# A minibinder against bacterial thiamine-phosphate synthase

The target is a bacterial thiamine-phosphate synthase.

Target sequence: MEINYELYLITDRRFLKGRQLKKVVEDAILGGVTIVQVREKDVSTREFYNVAKEVKEVTDYYKVPIIINDRLDIAQAIDASGVHLGQKDMHLNIAREILGKDKIIGISVGNVKEALQAQNNGADYLGIGTIFPTGSKKDVDAIIGIDGLSKIKDSISIPSVAIGGINKTNFKDVLKTGIEGISVISAILDEDDIKLAANNLLINK

Starting binder sequence: SELDAKLDAFTARFERENGVTFSPAEAERLKAAFKRNAGDNFAEISDEGEQYVLFSMFAASFYVKLRR

Modelled complex:
């Protein structure tokens, strides 16, 4: 299965502003989002499952891949397209053993060594960050900038997306590195017009 | 330089272990790309075995891209 990583939405219900999650995700997809990650922190397993299942109804309808952050068990329970793991999460090799060869596994990396290790261990894609300062994610490591992004991207041969502080004012500079896509949270979700916000992050239309 | 000599030896080792050959121009490009992109990570590693592991993963990735 070949995945389009061009515009990678990560959900964060703190930006809902009274809107329904399904409608926000639908509008984002209609605006050009090509892949969706469900990210929930500090919630029960059951709540995460319910949120993920709700999002999957929308992503299945539009045939957009759904990725679960961290939780292999939630990904299995909803039959997600795959998982995304950080450096402190389950080891990639163990996640692959659990999920099998057909599920997508993405790994967060912040330097060339991490990127090469993840690629060598069979990651399907990398999330490269943090590019710019951001308040959307906790536990931000060093800010690597465009130069750091280029060094990592140029060292690997698998697909990758840039993550962290990317928005309508800087995304074109990020794409000049040749990265396959950008991943955003607030750049879409903190906007009133979700569909327009997503569309404004597309370079060719 | 001492770094250049080490990377040349690592390249020869990679070629031998993987049954591949870089042209002289490709080997120079590999060395230059490695210094530019992985040099900071490499400088933090004191164990030569671990140094080679990093280099070999980079070289494998580089080789794949050369053959696209």
């Amino acid at each position: 299965m070949e995945i389009n990583y061009e515009l990678y939405l990560i959900t964060d219900r703190r930006f809902l502003k009274g809107r329904q999650l399904k409608k926000v995700v639908e509008d984002a997809i209609l605006g050009g989002v090509t892949i969706v990650q469900v990210r929930e922190k500090d919630v029960s397993t059951r709540e995460f499952y319910n949120v993920a299942k709700e999002v999957k109804e929308v992503t299945d309808y539009y045939k957009v891949p759904i990725i679960i952050n961290d939780r292999l068990d939630i990904a299995q329970a909803i039959d997600a397209s795959g998982v995304h793991l950080g450096q402190k999460d389950m080891h990639l090799n163990i996640a692959r053993e659990i999920l099998g060869k057909d599920k997508i596994i993405g790994i967060s990396v912040g330097n060339v060594k991490e990127a090469l290790q993840a690629q060598n261990n069979g990651a399907d894609y990398l999330g490269i960050g943090t590019i710019f300062p951001t308040g959307s994610k906790k536990d931000v490591d060093a800010i690597i900038g465009i130069d750091g992004l280029s060094k990592i991207k140029d060292s690997i041969s698998i697909p990758s997306v840039a993550i962290g502080g990317i928005n309508k004012t800087n995304f074109k500079d990020v794409l000049k590195t040749g990265i396959e896509g950008i991943s955003v949270i607030s750049a879409i979700l903190d906007e009133d017009d979700i569909k327009l916000a997503a569309n404004n992050l597309l370079i060719n239309k | 330089s001492e770094l250049d000599a080490k990377l040349d030896a690592f390249t020869a080792r990679f070629e031998r272990e993987n049954g591949v050959t870089f042209s002289p121009a490709e080997a120079e490009r590999l060395k230059a790309a490695f210094k530019r992109n992985a040099g900071d990570n490499f400088a933090e590693i004191s164990d030569e075995g671990e140094q080679y592991v990093l280099f070999s993963m980079f070289a494998a990735s580089f080789y794949v891209k050369l053959r696209r």

Each effect described here rests on how a structure prediction model rates the interface, so structures and outcomes alike are computed, not measured.

## The contact faces of helices 2 and 3

The first mutant, p.Met57Phe, is expected to reduce affinity sharply. In the starting design, which is our parent sequence until something improves on it, Met57 sits on binder helix 3 and lies against target Leu116, Gln117 and Asn120. With phenylalanine there, the model cannot place the binder reliably. Methionine can bend to follow the surface of a target helix, and a rigid ring probably cannot make the same fit. Met57 stays.

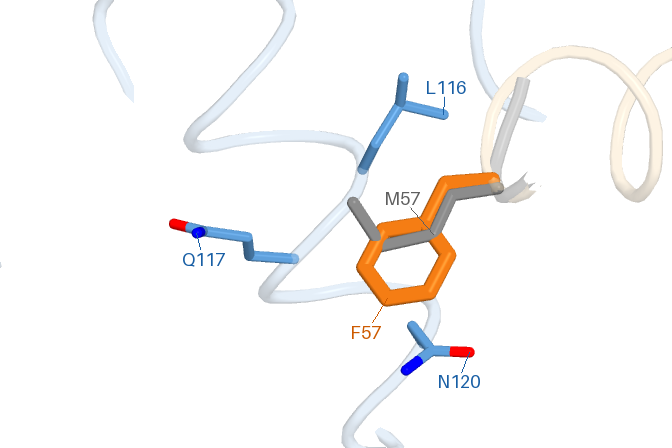
The p.Met57Phe mutant laid onto the parent's pose, with the old side chain in gray, the new one in orange, and target Leu116, Gln117 and Asn120 in blue. Here and below, any dashes link polar atoms that lie close in one sampled model; the text goes by what most predictions agree on, which may be fewer bonds.

On binder helix 2, p.Asn37Arg + p.Asn41Met is also expected to reduce affinity greatly. In the parent sequence, Asn37 rests against target Lys151, while Asn41 touches target Asn111 and Lys113 and hydrogen-bonds to the backbone of Val112 and Lys113. The mutant has no trustworthy pose. Arginine would bring a positive charge near Lys151, and methionine would give up the backbone bonds, but the two effects cannot be separated here. Neither edit is kept.

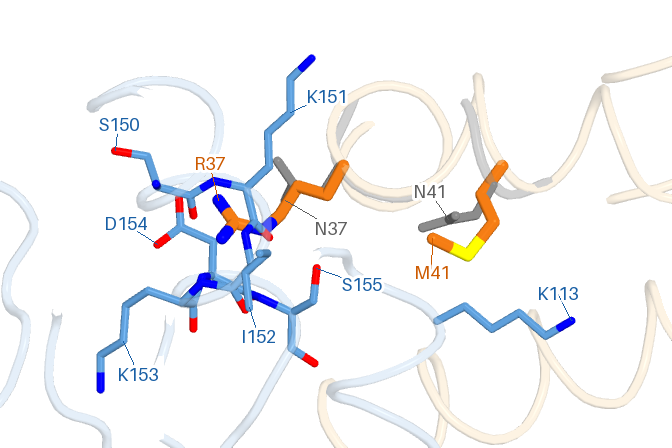
The p.Asn37Arg + p.Asn41Met mutant laid onto the parent's pose, with target Lys113 and the stretch from Ser150 to Ser155.

Back on helix 3, p.Met57Asp brings a large expected reduction in affinity and is dropped. The binding mode again becomes uncertain. Aspartate is probably too short to cover the three target residues that methionine spans, and it would put a charge beside the hydrophobic Leu116. Together with the phenylalanine result, this suggests that the site needs a side chain that is both nonpolar and flexible.

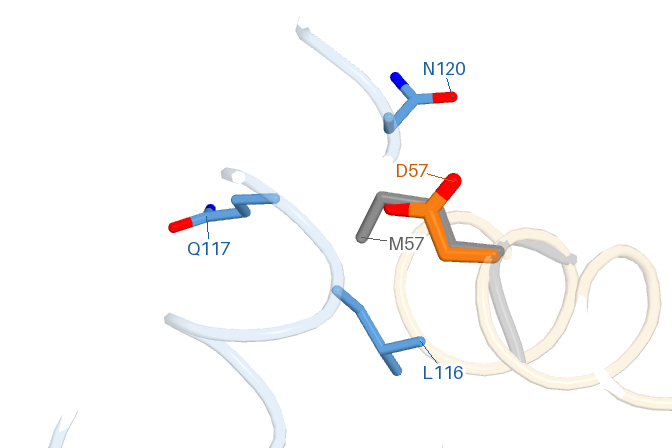
The p.Met57Asp mutant superposed on the parent's pose, beside target Leu116, Gln117 and Asn120.

## The end of helix 3 and the C-terminus

Editing the binder's last residue, p.Arg68Thr, is expected to reduce affinity. Arg68 lies against target Ser157, a loop residue, and hydrogen-bonds to its backbone. Threonine makes no lasting contact with the target, presumably because it lacks the reach. Binder Lys65 also loses its packing against target Ile156, so the effect spreads beyond the edited residue. The parent sequence keeps its arginine.

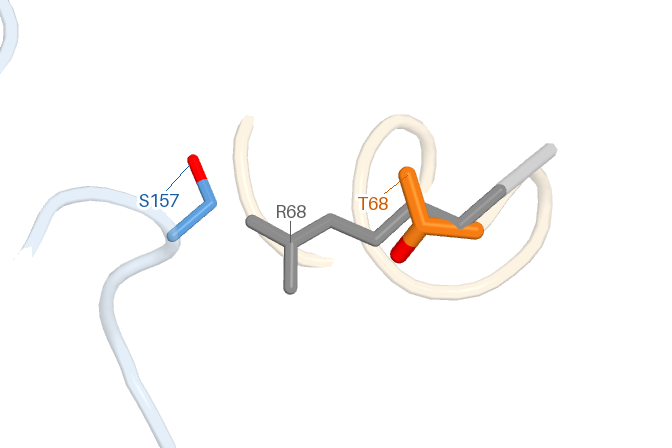
The p.Arg68Thr edit and target Ser157.

The mutant p.Ala60Arg is expected to enhance affinity, and it becomes the parent sequence. Ala60, on helix 3, has no consistent contact with the target, whereas arginine just reaches target Asn120. A long side chain tipped with hydrogen-bond donors is a reasonable partner for that amide, although so light a contact explains the gain only in part.

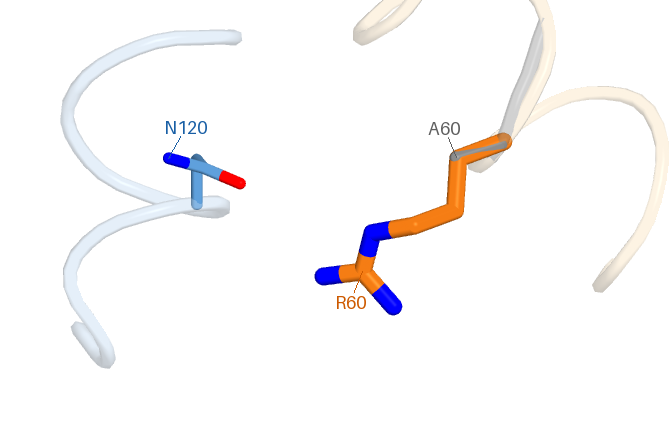
The p.Ala60Arg edit and target Asn120.

From this new parent sequence, p.Asp40Ala + p.Arg60Trp is expected to reduce affinity steeply. Binder Asp40, on helix 2, only grazes target Lys151, much as Arg60 grazes Asn120, yet replacing both leaves no convincing pose. Losing the aspartate may remove an attraction to the lysine, or the bulky indole may sit poorly by Asn120. Either edit could be responsible, and both are discarded.

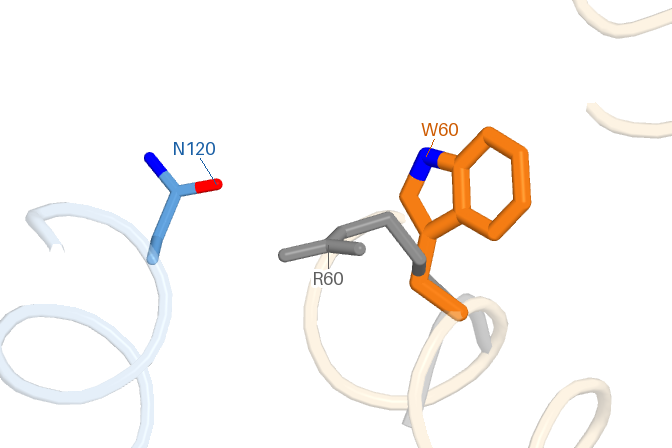
The p.Arg60Trp edit near target Asn120, with the mutant laid onto the parent's pose.

A large reduction in affinity is likewise expected from p.Arg60Leu + p.Lys65Gly. In the parent sequence, Lys65 hydrogen-bonds to the backbone of target Asp154 and leans on Ser157. The mutant cannot be docked with confidence. Glycine removes that side chain and tends to destabilize a helix, while leucine offers nothing polar to target Asn120. The share of each is unknown, and the pair is not carried forward.

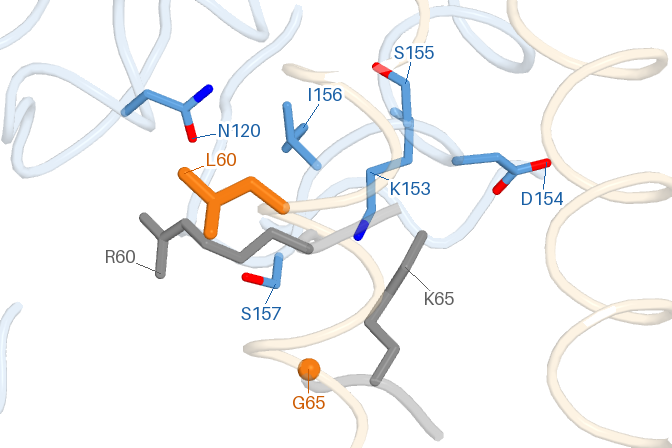
The p.Arg60Leu + p.Lys65Gly edits, with target Asn120 and the stretch from Lys153 to Ser157.

The single edit p.Lys65Trp is expected to reduce affinity severely, and it too leaves the binder's placement unresolved. This time the loss can be assigned to position 65. Lysine's slender chain can lie along target Ser157 while its amine reaches the Asp154 backbone, and a broad, stiff indole probably cannot do both. Lys65 is retained.

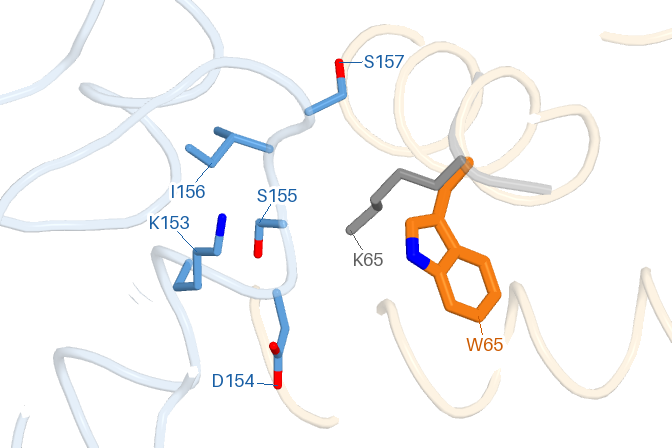
The p.Lys65Trp mutant superposed on the parent's pose, with target residues Lys153 through Ser157.

## Helix 2 and the adjoining face of helix 3

With p.Asn37Val, affinity is expected to fall. The valine itself touches more of the target than the asparagine does, adding Val112 and Ser155 to the contact with Lys151. One helical turn away, however, binder Asn41 loses its packing against target Asn111 and its hydrogen bonds to the backbone of Val112 and Lys113. The branched side chain may shift how helix 2 sits, at a cost that the extra packing does not repay. Asn37 stays.

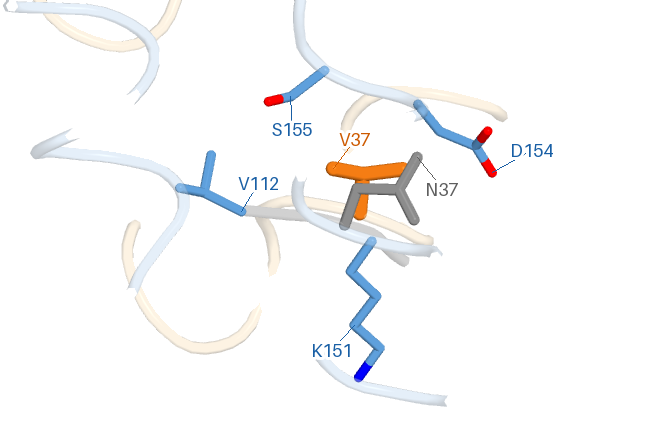
The p.Asn37Val edit among target Val112, Lys151, Asp154 and Ser155.

The pair p.Asn41Val + p.Val53Glu is expected to enhance affinity, and both edits enter the parent sequence. The contacts do not explain this result. Val41 still meets target Lys113 but gives up the Asn111 contact and the backbone hydrogen bonds, and position 53, on binder helix 3, has no persistent target contact before or after. Glu53 might help through longer-range electrostatics or by favoring the helix more than valine does, but neither edit is tested alone, so neither can take the credit.

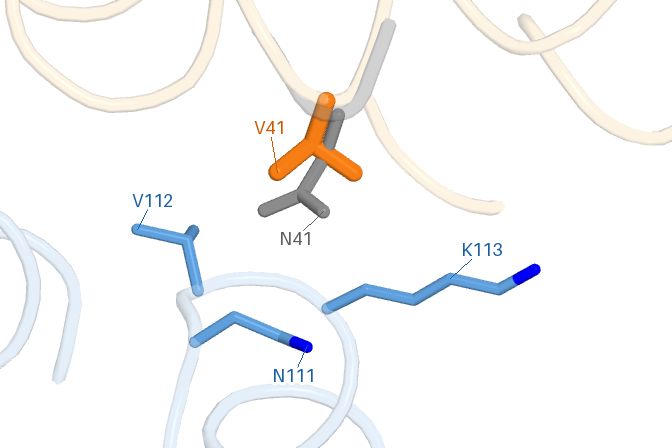
The p.Asn41Val edit beside target Asn111, Val112 and Lys113.

Next, p.Arg36Lys + p.Phe58Glu is expected to reduce affinity by a wide margin and is set aside. Binder Arg36 only brushes target Lys151, whereas Phe58, on helix 3, is seated against target Leu116 and Ser155. No dependable pose emerges for the mutant. Trading an aromatic ring for a carboxylate next to a leucine looks more damaging than exchanging two basic residues, though that is a chemical inference which this mutant cannot confirm.

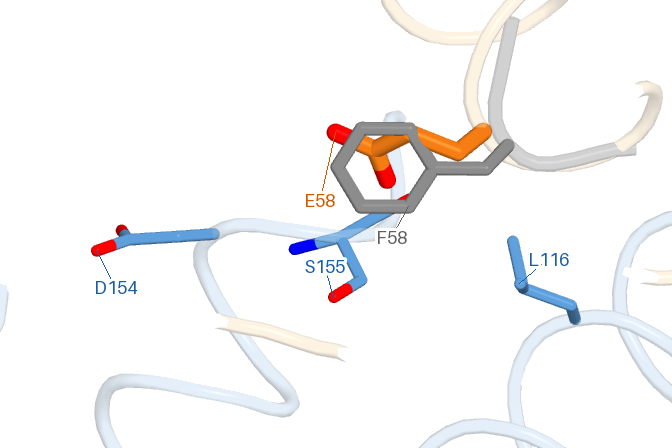
The p.Phe58Glu edit with target Leu116, Asp154 and Ser155, the mutant being laid onto the parent's pose.

For p.Asn37Glu, the expected reduction in affinity is again large. Where Asn37 rests on target Lys151, the glutamate lies against target Asp154, bringing two negative charges close together. Binder Lys65 also loses a hydrogen bond to the backbone of target Ile156. One might anticipate a salt bridge to Lys151, but none appears, and repulsion from Asp154 is a likely cause of the loss. The parent sequence is unchanged.

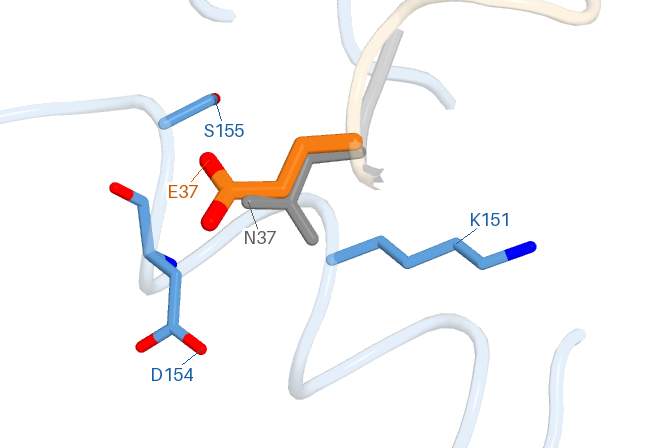
The p.Asn37Glu edit with target Lys151, Asp154 and Ser155.

One turn along the helix, p.Val41Glu is expected to enhance affinity, and this mutant becomes the parent sequence. Valine touches only target Lys113. Glutamate lies against Asn111 and Val112 and restores the hydrogen bonds to the backbone of Val112 and Lys113. These two residues begin a target helix, where backbone NH groups are typically free and a negative charge is welcome, so the carboxylate plausibly caps that helix. At the far end of the interface, binder Arg68 also regains its packing against target Ser157.

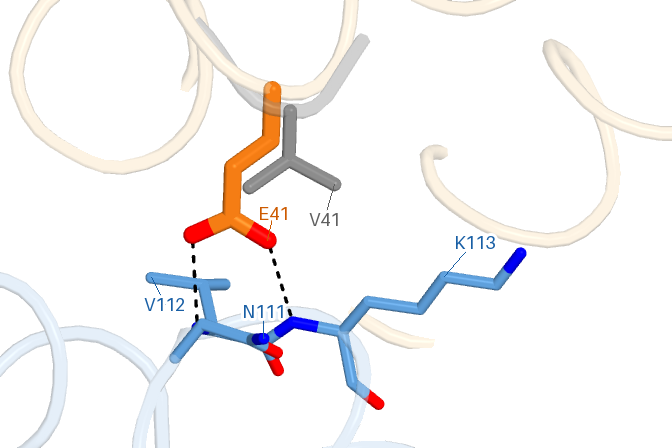
The p.Val41Glu edit beside target Asn111, Val112 and Lys113.

The edit p.Ala38Arg is expected to reduce affinity drastically. Ala38, on binder helix 2, makes only a glancing contact with target Val112, and with arginine in its place the model finds no reliable binding mode. The alanine probably occupies a tight space with no room for a long, charged side chain, so a light contact need not mean that there is room to grow. Ala38 remains.

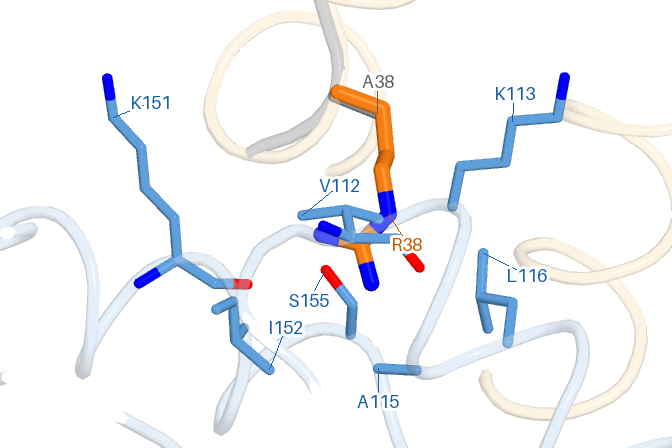
The p.Ala38Arg mutant laid onto the parent's pose, among target residues including Val112, Leu116, Lys151 and Ser155.

On helix 3, p.Leu54Phe is expected to leave affinity about the same. Leu54 contacts target Lys113, and phenylalanine keeps that contact while extending to Val112 and Leu116. The wider footprint brings no clear predicted benefit, perhaps because leucine already supplies the hydrophobic cover that matters here. The parent sequence keeps Leu54.

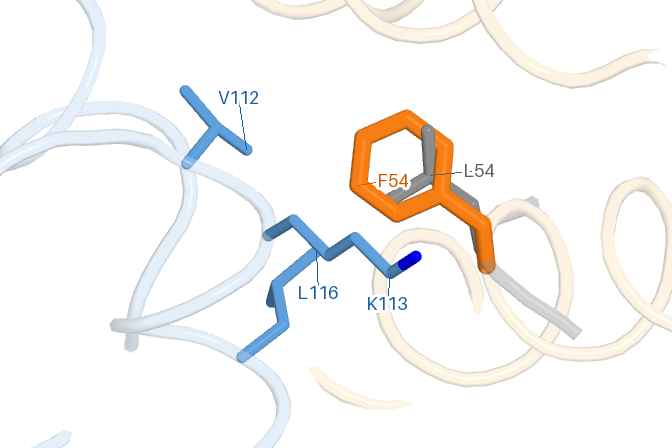
The p.Leu54Phe edit with target Val112, Lys113 and Leu116.

On helix 2, p.Glu41Leu is expected to reduce affinity and is not adopted. Leucine sits against target Val112 and Lys113, but it cannot hydrogen-bond to their backbone through its side chain, and the Asn111 contact is gone. Binder Ser61 picks up a contact with target Ile156, apparently too little to compensate. With the rest of the sequence held constant, glutamate outperforms both valine and leucine, which supports the idea of a helix cap.

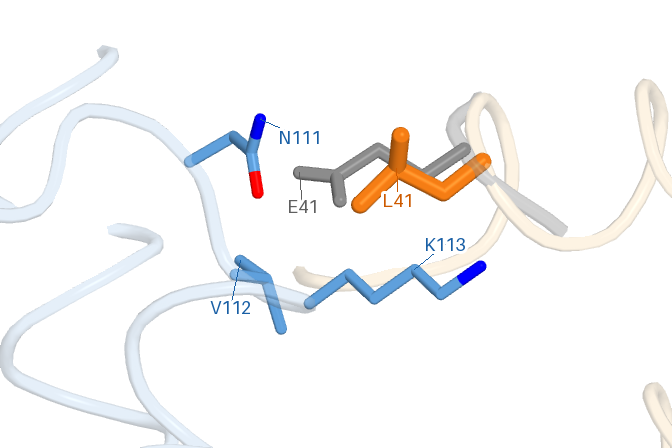
The p.Glu41Leu edit beside target Asn111, Val112 and Lys113.

## The whole interface

The best design overall is the parent sequence produced by p.Val41Glu. Relative to the start it carries p.Asn41Glu + p.Val53Glu + p.Ala60Arg, which together are expected to enhance affinity greatly. Its interface is predicted with confidence, and in this complex binder Arg60 forms a hydrogen bond to target Asn120.

Final binder sequence: SELDAKLDAFTARFERENGVTFSPAEAERLKAAFKRNAGDEFAEISDEGEQYELFSMFARSFYVKLRR

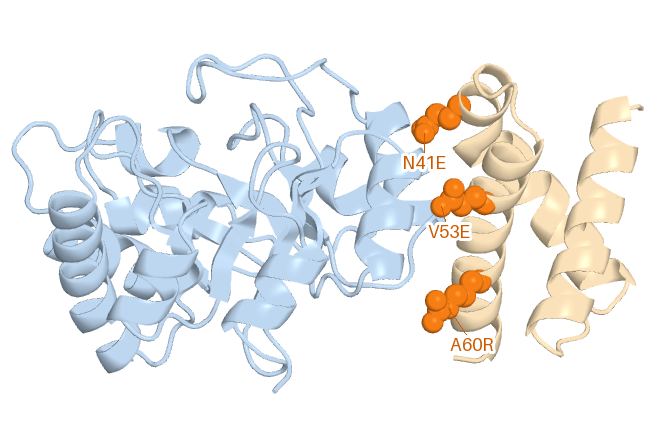
The whole final complex, with the target in pale blue, the binder in pale orange, and the side chains that differ from the start (Glu41, Glu53 and Arg60) as orange spheres.

The predictions favor a binder with a small hydrophobic center surrounded by polar contacts, many of them to the target's backbone. At the center, a flexible Met57 and an aromatic Phe58 cover target Leu116, and either leucine or phenylalanine serves at binder position 54. On one side, position 41 does best with a glutamate that accepts hydrogen bonds from the backbone of target Val112 and Lys113. On the other, the long, basic Lys65 and Arg68 reach the target backbone between Asp154 and Ser157. Binder Ser61 bonds to target Gln119 and the backbone of Ser155 and Ser157, and binder Val64 rests on Ser157, though neither is tested by an edit. Arginine is favored over alanine at position 60, facing target Asn120, while the contribution of Glu53 remains unresolved.

The predictions argue against a rigid ring or an acid at binder position 57, a large charged residue at 38, tryptophan at 65 and a short side chain at 68, and probably against a charge at 58. Position 37 is best left as a small, neutral asparagine, since glutamate there runs into target Asp154 and valine gains packing at the expense of neighboring backbone hydrogen bonds.